# A helical minibinder against a putative universal stress protein

The starting design was a 66-residue minibinder, modelled against a putative universal stress protein from Gammaproteobacteria.

Target: MLSNFRKILYVSDLEQGSRPAFRAAVSLCNHYDAQLTYLHVIEAVSATAKSVLSNMMEKDDIEGFLKEGVEKLRDKVAVRLERFCQQELEADDRLNIAQVDVRVEEGTPWKVILKVADEIDADVIVMGTRKHSALNQILLGSTAAKTLTHSKRPVFVVPLGSE

Starting binder: SNEILERIYKIGKMLLKKNPPFGIDFILELARILSTTNPEMADKLLDLVENAVFYNDDDDDDDDDD

The two are predicted to dock like this:
């Protein structure tokens, strides 16, 4: 394995029980004295959802309204993620809070993941994936599958419990 | 108004319990819309997601009401 995992990108899709994947990323950071970027991607509003919203609301400026909404949502989510990271790091003395850069971006998840990985020159991307309880198998969601298919960088996938 | 917002909140809680990935996406989309018009309800919805994702828990849920 390369000896220089200095920049680790952890991607959260806000799945239940995601702590093991976050802790795996923290463990890598502690082992390699690395920087951690915690990324969440807010998906764009679908055309169908836009149409429903236009019917429910005054639609003179639905695009501007949605842009303002996403900016405010990014801020709200970022504050919550920063709080989560602080709480987890205080409970575990392995990683200083100052070493976690929280980013909340908007777009198509797998594309944004790869874009951010390029921007920070990530050495590895860490993602969780859930176990499908009915099949008792790990099932890659479309974001993870597309990230793996298109990534030029190692992707470390952590299985999460289905429960 | 308040009646509709309470229904939306209850639907969000139900969806998080029945189908967490879909419920999270649904709540985030609602919170985007509400962040401008009713930031307090957006925060309540985000509290639901935060609790479901990070604390996974407890239950005290509203199933008892339904």
């Amino acid at each position: 394995m390369l000896s220089n995992f200095r920049k680790i990108l952890y991607v959260s899709d806000l799945e239940q029980g995601s702590r093991p994947a976050f802790r795996a990323a923290v463990s890598l950071c502690n082992h390699y004295d690395a920087q951690l970027t915690y990324l969440h991607v807010i998906e764009a509003v679908s055309a169908t959802a836009k149409s429903v919203l236009s019917n429910m609301m005054e639609k003179d400026d639905i695009e501007g309204f949605l842009k303002e909404g996403v900016e405010k949502l990014r801020d709200k989510v970022a504050v919550r993620l920063e709080r989560f990271c602080q709480q987890e790091l205080e409970a575990d003395d392995r990683l200083n809070i100052a070493q976690v850069d929280v980013r909340v971006e908007e777009g198509t998840p797998w594309k944004v993941i790869l874009k951010v990985a390029d921007e920070i020159d990530a050495d590895v991307i860490v993602m969780g994936t859930r176990k499908h309880s009915a099949l008792n198998q790990i099932l890659l969601g479309s974001t993870a599958a597309k990230t793996l298919t298109h990534s030029k960088r190692p992707v470390f996938v952590v299985p999460l419990g289905s429960e | 108004s308040n009646e509709i917002l309470e229904r939306i909140y209850k639907i969000g809680k139900m969806l998080l319990k029945k189908n967490p990935p879909f419920g999270i996406d649904f709540i985030l989309e609602l919170a985007r819309i509400l962040s401008t018009t009713n930031p307090e309800m957006a925060d309540k919805l985000l509290d639901l997601v935060e609790n479901a994702v990070f604390y996974n828990d407890d239950d005290d849920d509203d199933d008892d009401d339904d």

The binder met the target mainly through its second and third helices. On helix 2, Ile24 lay against the target's Leu14 and Glu15, Arg32 reached Val45 and Glu106, and Ile33, Thr36 and Thr37 gathered around the target's Phe65. On helix 3, Asp43, Asp47 and Glu50 faced a basic strip formed by the target's Lys76, Arg80 and Arg83, while Phe54 rested on its Leu81 and Phe84.

All structures and binding outcomes described here are computational estimates, and none was measured. Each step mutated the current lead, the best design up to that point, and was compared with it.

## Step 1: Ile24 to Met

Changing the binder's Ile24 to Met was predicted to impair binding. Isoleucine had rested on the target loop carrying Leu14 and Glu15, and the variant could not be placed reliably. A branched, fairly rigid side chain may suit this loop better than a flexible one.

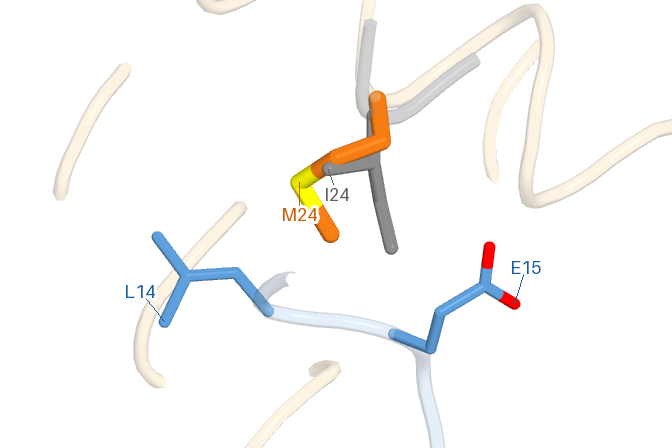
Ile24 to Met beside the target's Leu14 and Glu15, with the old side chain in gray, the new one in orange and target residues in blue. In every panel, a dashed line is a polar contact in that particular model; the text follows the consensus of the predictions, so the two can differ.

## Step 2: Ile33 to Leu

Computed binding went down when the binder's Ile33 became Leu. The original residue touched the target's Leu53 and Phe65, whereas the variant had no dependable pose. The two side chains are isomers, so branching was a likelier cause than size.

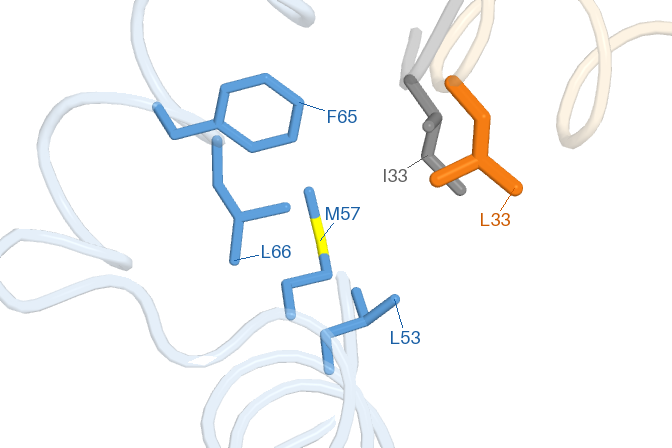
Ile33 to Leu near the target's Leu53, Met57, Phe65 and Leu66.

## Step 3: Asp43 to Lys

Replacing the binder's Asp43 with Lys was predicted to be severely damaging. Aspartate had formed salt bridges with the target's Lys76 and Arg80. No convincing complex emerged with lysine, which probably turned that attraction into repulsion.

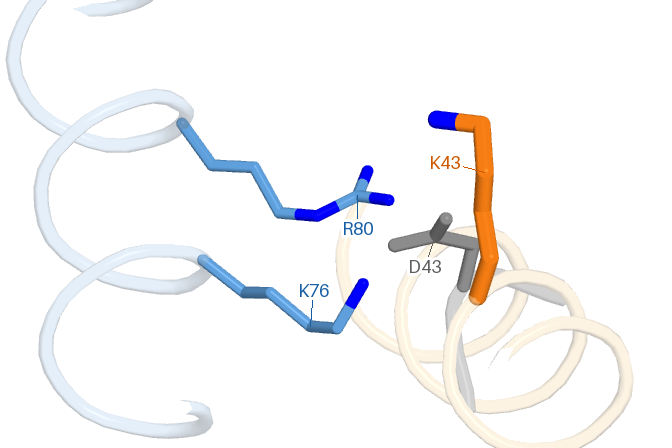
Asp43 to Lys, overlaid on the earlier pose, with the target's Lys76 and Arg80.

## Step 4: Arg32 to Glu

The binder's Arg32 to Glu mutation lowered computed binding. Arginine had paired with the target's Glu106, hydrogen-bonded to the Glu43 backbone and lain across Val45, Gly69 and Val70. The variant's placement was uncertain, but a carboxylate would plausibly fit poorly among nonpolar and acidic neighbours.

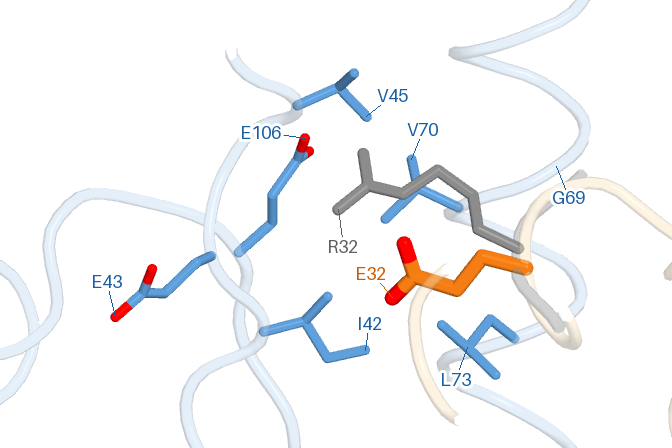
Arg32 to Glu, overlaid on the earlier pose, among target residues including Glu43, Val45, Val70 and Glu106.

## Step 5: Arg32 to His and Phe54 to Leu

Together, the binder mutations Arg32 to His and Phe54 to Leu were predicted to weaken binding. One removed the arginine that paired with the target's Glu106, and the other removed the ring resting on its Leu81 and Phe84. The pair gave no trustworthy pose, and this step could not separate their effects.

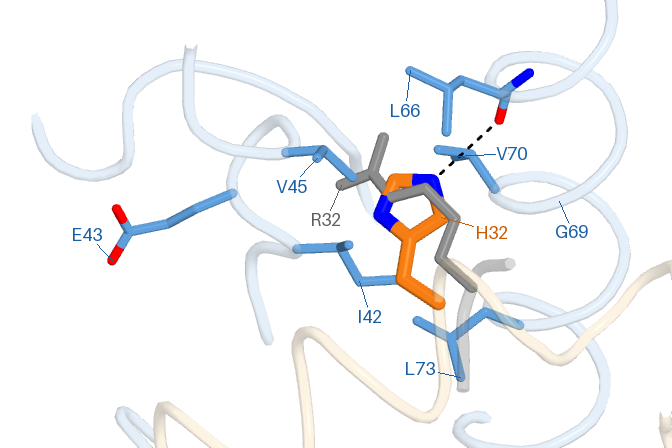
Arg32 to His among target residues including Val45, Leu66, Val70 and Leu73.

## Step 6: Leu28 to Val and Asp47 to Ser

Computed binding fell sharply when the binder's Leu28 became Val and its Asp47 became Ser. Leu28 had only grazed the target's Leu14, His40 and Leu73, and valine has less reach. Serine could not replace the salt bridge from Asp47 to the target's Arg80. Either change might have mattered, and the variant's position remained unresolved.

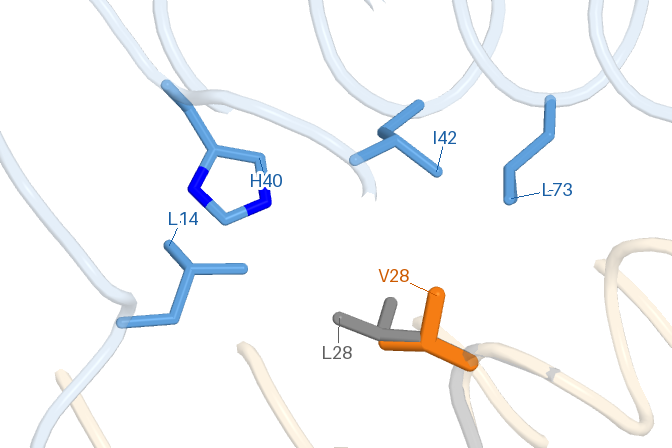
Leu28 to Val, overlaid on the earlier pose, with the target's Leu14, His40, Ile42 and Leu73.

## Step 7: Ile24 to Phe

Phe in place of the binder's Ile24 was predicted to impair binding. As with methionine, no reliable arrangement replaced the contacts with the target's Leu14 and Glu15. Both results suggested that this site favored the compact shape of isoleucine over longer nonpolar groups.

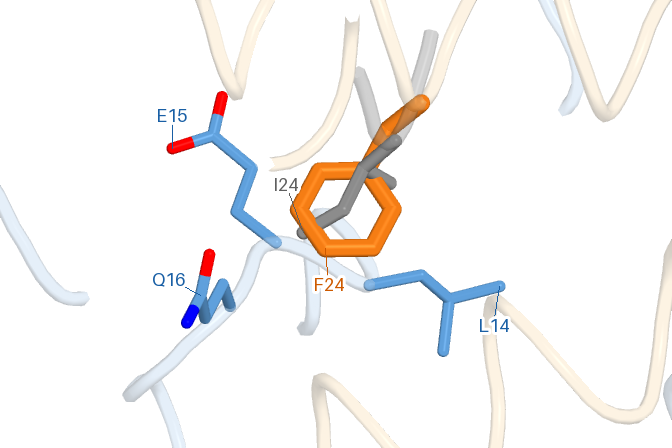
Ile24 to Phe beside the target's Leu14, Glu15 and Gln16.

## Step 8: Arg32 to Tyr

Mutating the binder's Arg32 to Tyr was predicted to be tolerated, with little change in binding. The salt bridge to the target's Glu106 and the hydrogen bond to Glu43 disappeared, but the ring spread over Ile42, Ala44, Val45, Leu66, Gly69, Val70 and Leu73. Broader packing apparently offset the polar losses, implying that positive charge was dispensable here. The starting design remained the current lead.

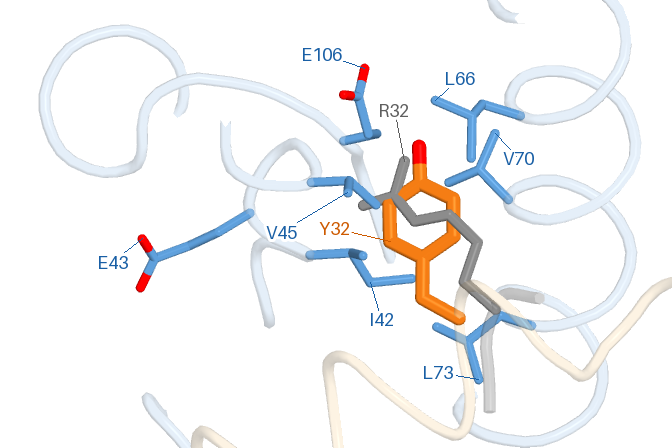
Arg32 to Tyr among target residues including Ile42, Val45, Leu73 and Glu106.

## Step 9: Leu28 to Met and Val53 to Ala

Combining Leu28 to Met with Val53 to Ala in the binder was predicted to improve binding greatly. Met28 settled against the target's Leu73, which leucine had only brushed. Ala53 kept contact with the target's Leu14 but gave up valine's contact with Glu15 and its backbone hydrogen bond to Gly17. The binder's Leu46 also reached the target's Val77.

A longer side chain at one site and a smaller one at the other may have let the helices seat better, although neither mutation was tested alone. Both were carried forward in the current lead.

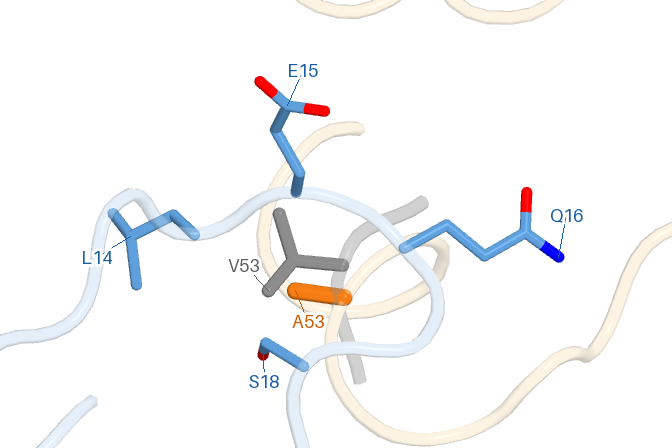
Val53 to Ala beside the target's Leu14, Glu15, Gln16 and Ser18.

## Step 10: Ile33 to Leu

On this new background, the binder's Ile33 to Leu mutation again reduced computed binding. Isoleucine had packed against the target's Leu53 and Phe65, but leucine made only glancing contact with Phe65 and Leu66. The binder's Thr36 also lost touch with Phe65. Moving the branch point seemed to loosen the whole cluster.

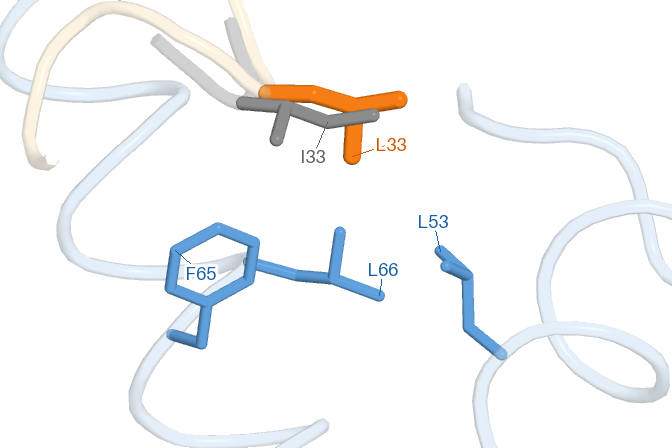
Ile33 to Leu near the target's Leu53, Phe65 and Leu66.

## Step 11: Arg32 to His

Made alone, the binder's Arg32 to His mutation was predicted to be advantageous. In the current lead, arginine no longer paired with the target's Glu106, though it still bonded to the Glu43 backbone. Histidine gave up that bond, kept the packing on Val45, Gly69 and Val70, added Leu73, and hydrogen-bonded to the backbone of Leu66 and Val70. Nearby, the binder's Glu29 gained hydrogen bonds to the target's Ser46.

A small ring able to both pack and hydrogen-bond appeared well matched to this site, and His32 joined the current lead. The loss in step 5 may therefore have reflected the accompanying mutation or the earlier background.

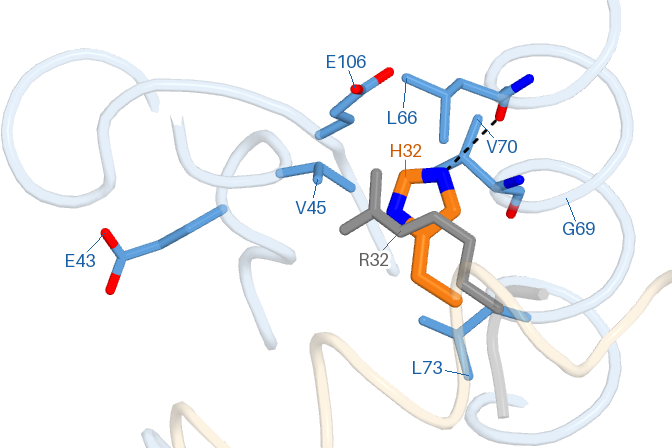
Arg32 to His among target residues including Val45, Leu66, Val70 and Leu73.

## Step 12: Phe54 to Leu

Computed binding declined when Phe54 to Leu was the binder's only mutation. Leucine still touched the target's Leu81 and Phe84, so the contacts alone did not explain the result. A broad aromatic face may simply have covered this patch more fully.

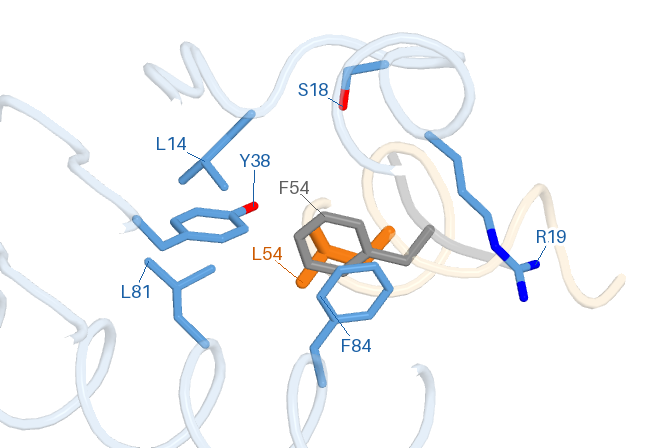
Phe54 to Leu among target residues including Leu14, Tyr38, Leu81 and Phe84.

## Step 13: Ile33 to Leu and Asp43 to Glu

The binder mutations Ile33 to Leu and Asp43 to Glu were jointly predicted to be very damaging, and no credible pose was found. Leu33 had already been unfavorable alone. Glutamate kept the negative charge, but its extra length may have disturbed the salt bridges to the target's Lys76 and Arg80. Its own contribution remained unknown.

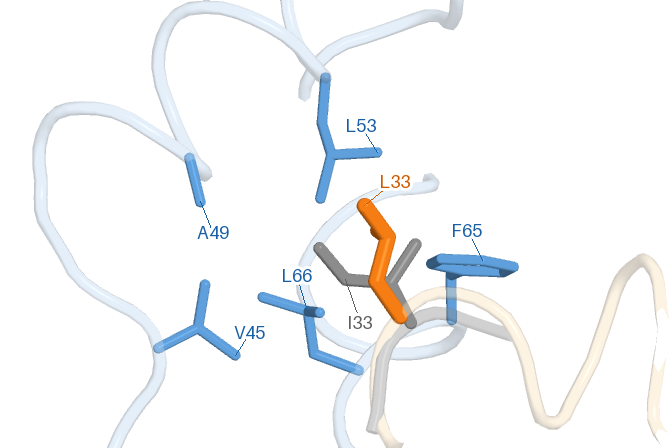
Ile33 to Leu, overlaid on the earlier pose, with target residues including Leu53, Phe65 and Leu66.

## Step 14: Thr36 to Gln

Changing the binder's Thr36 to Gln drove computed binding steeply down. Glutamine retained contact with the target's Phe65 and Glu68 and even added a hydrogen bond to Glu68. However, the binder's Pro39 and Ala42 lost their contacts with the target's Lys76. The longer side chain may have shifted the start of helix 3, at a cost the new bond could not repay.

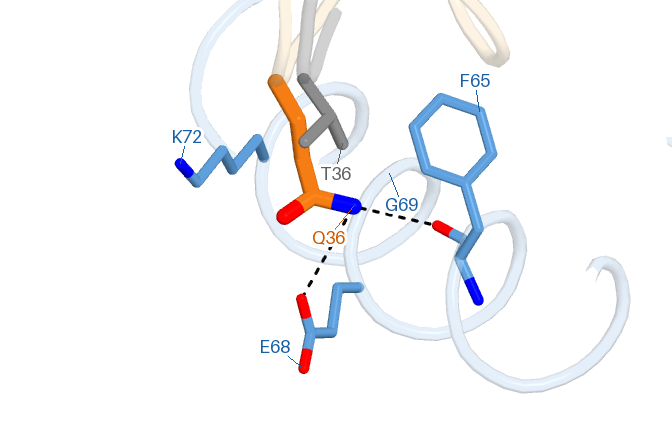
Thr36 to Gln beside the target's Phe65, Glu68, Gly69 and Lys72.

## Step 15: Thr36 to Val

Val in place of the binder's Thr36 was predicted to improve binding. It touched the same target residues, Phe65 and Glu68, while small contacts shifted elsewhere: the binder's Tyr55 gained the target's Phe84, for example, and its Leu46 lost Val77. Valine keeps threonine's shape but swaps a hydroxyl for a methyl, which probably suited the neighbouring aromatic ring. Val36 was retained in the current lead.

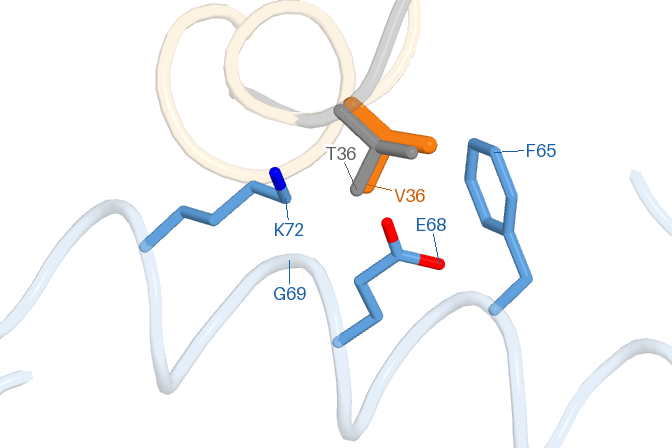
Thr36 to Val beside the target's Phe65, Glu68, Gly69 and Lys72.

## Step 16: Phe54 to Leu

With Val36 present, the binder's Phe54 to Leu mutation was again predicted to impair binding. Phenylalanine had spanned the target's Leu81 and Phe84, whereas leucine reached only Phe84. This supported the inference that the patch needed the larger ring.

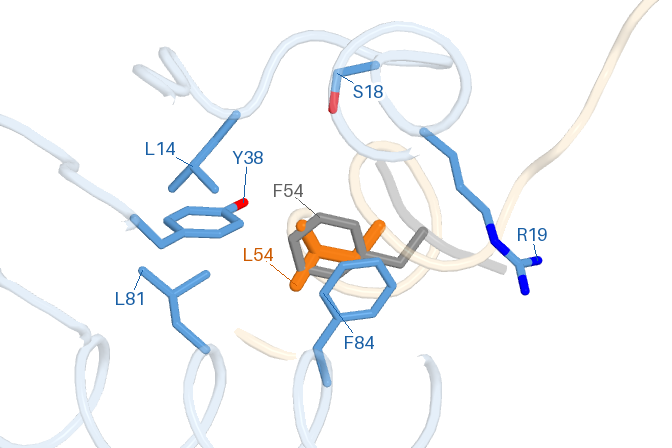
Phe54 to Leu among target residues including Leu14, Tyr38, Leu81 and Phe84.

## The final design

The best design came from step 15 and carried Met28, His32, Val36 and Ala53. Its interface was modelled with confidence, and its predicted binding was far better than that of the starting design.

Final binder: SNEILERIYKIGKMLLKKNPPFGIDFIMELAHILSVTNPEMADKLLDLVENAAFYNDDDDDDDDDD

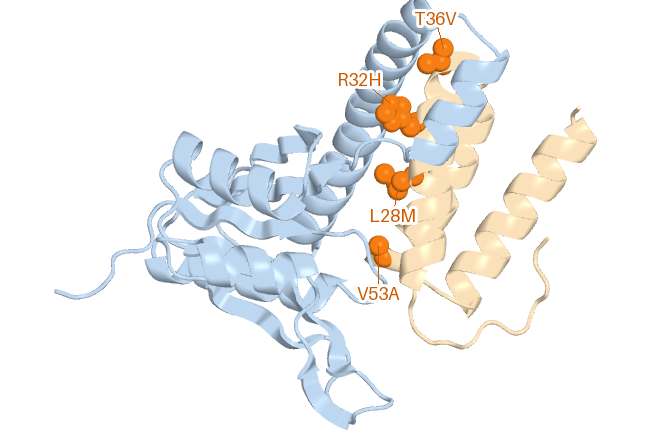
The final complex, with the target in pale blue, the binder in pale orange and the side chains that differ from the start as orange spheres.

## What this target wants from a binder

Along helix 2, the predictions favored closely fitted shapes. Binder position 32 did best with histidine, packing near the target's Val45 and Leu73 while bonding to its backbone. Around the target's Phe65, the preferred binder residues were the β-branched Ile33 and Val36, and Ile24 suited the loop at the target's Glu15. Met28 and Ala53 were favored as a pair.

Along helix 3, the favored design kept Asp43, Asp47 and Glu50 opposite the target's Lys76, Arg80 and Arg83, with the aromatic Phe54 over its Leu81 and Phe84. Of these acidic residues, only Asp43 was tested alone.

The predictions argued most strongly against positive charge at binder position 43 and a long polar side chain at 36. They also disfavored negative charge at 32, longer side chains at 24, and seemingly conservative leucine substitutions at 33 and 54.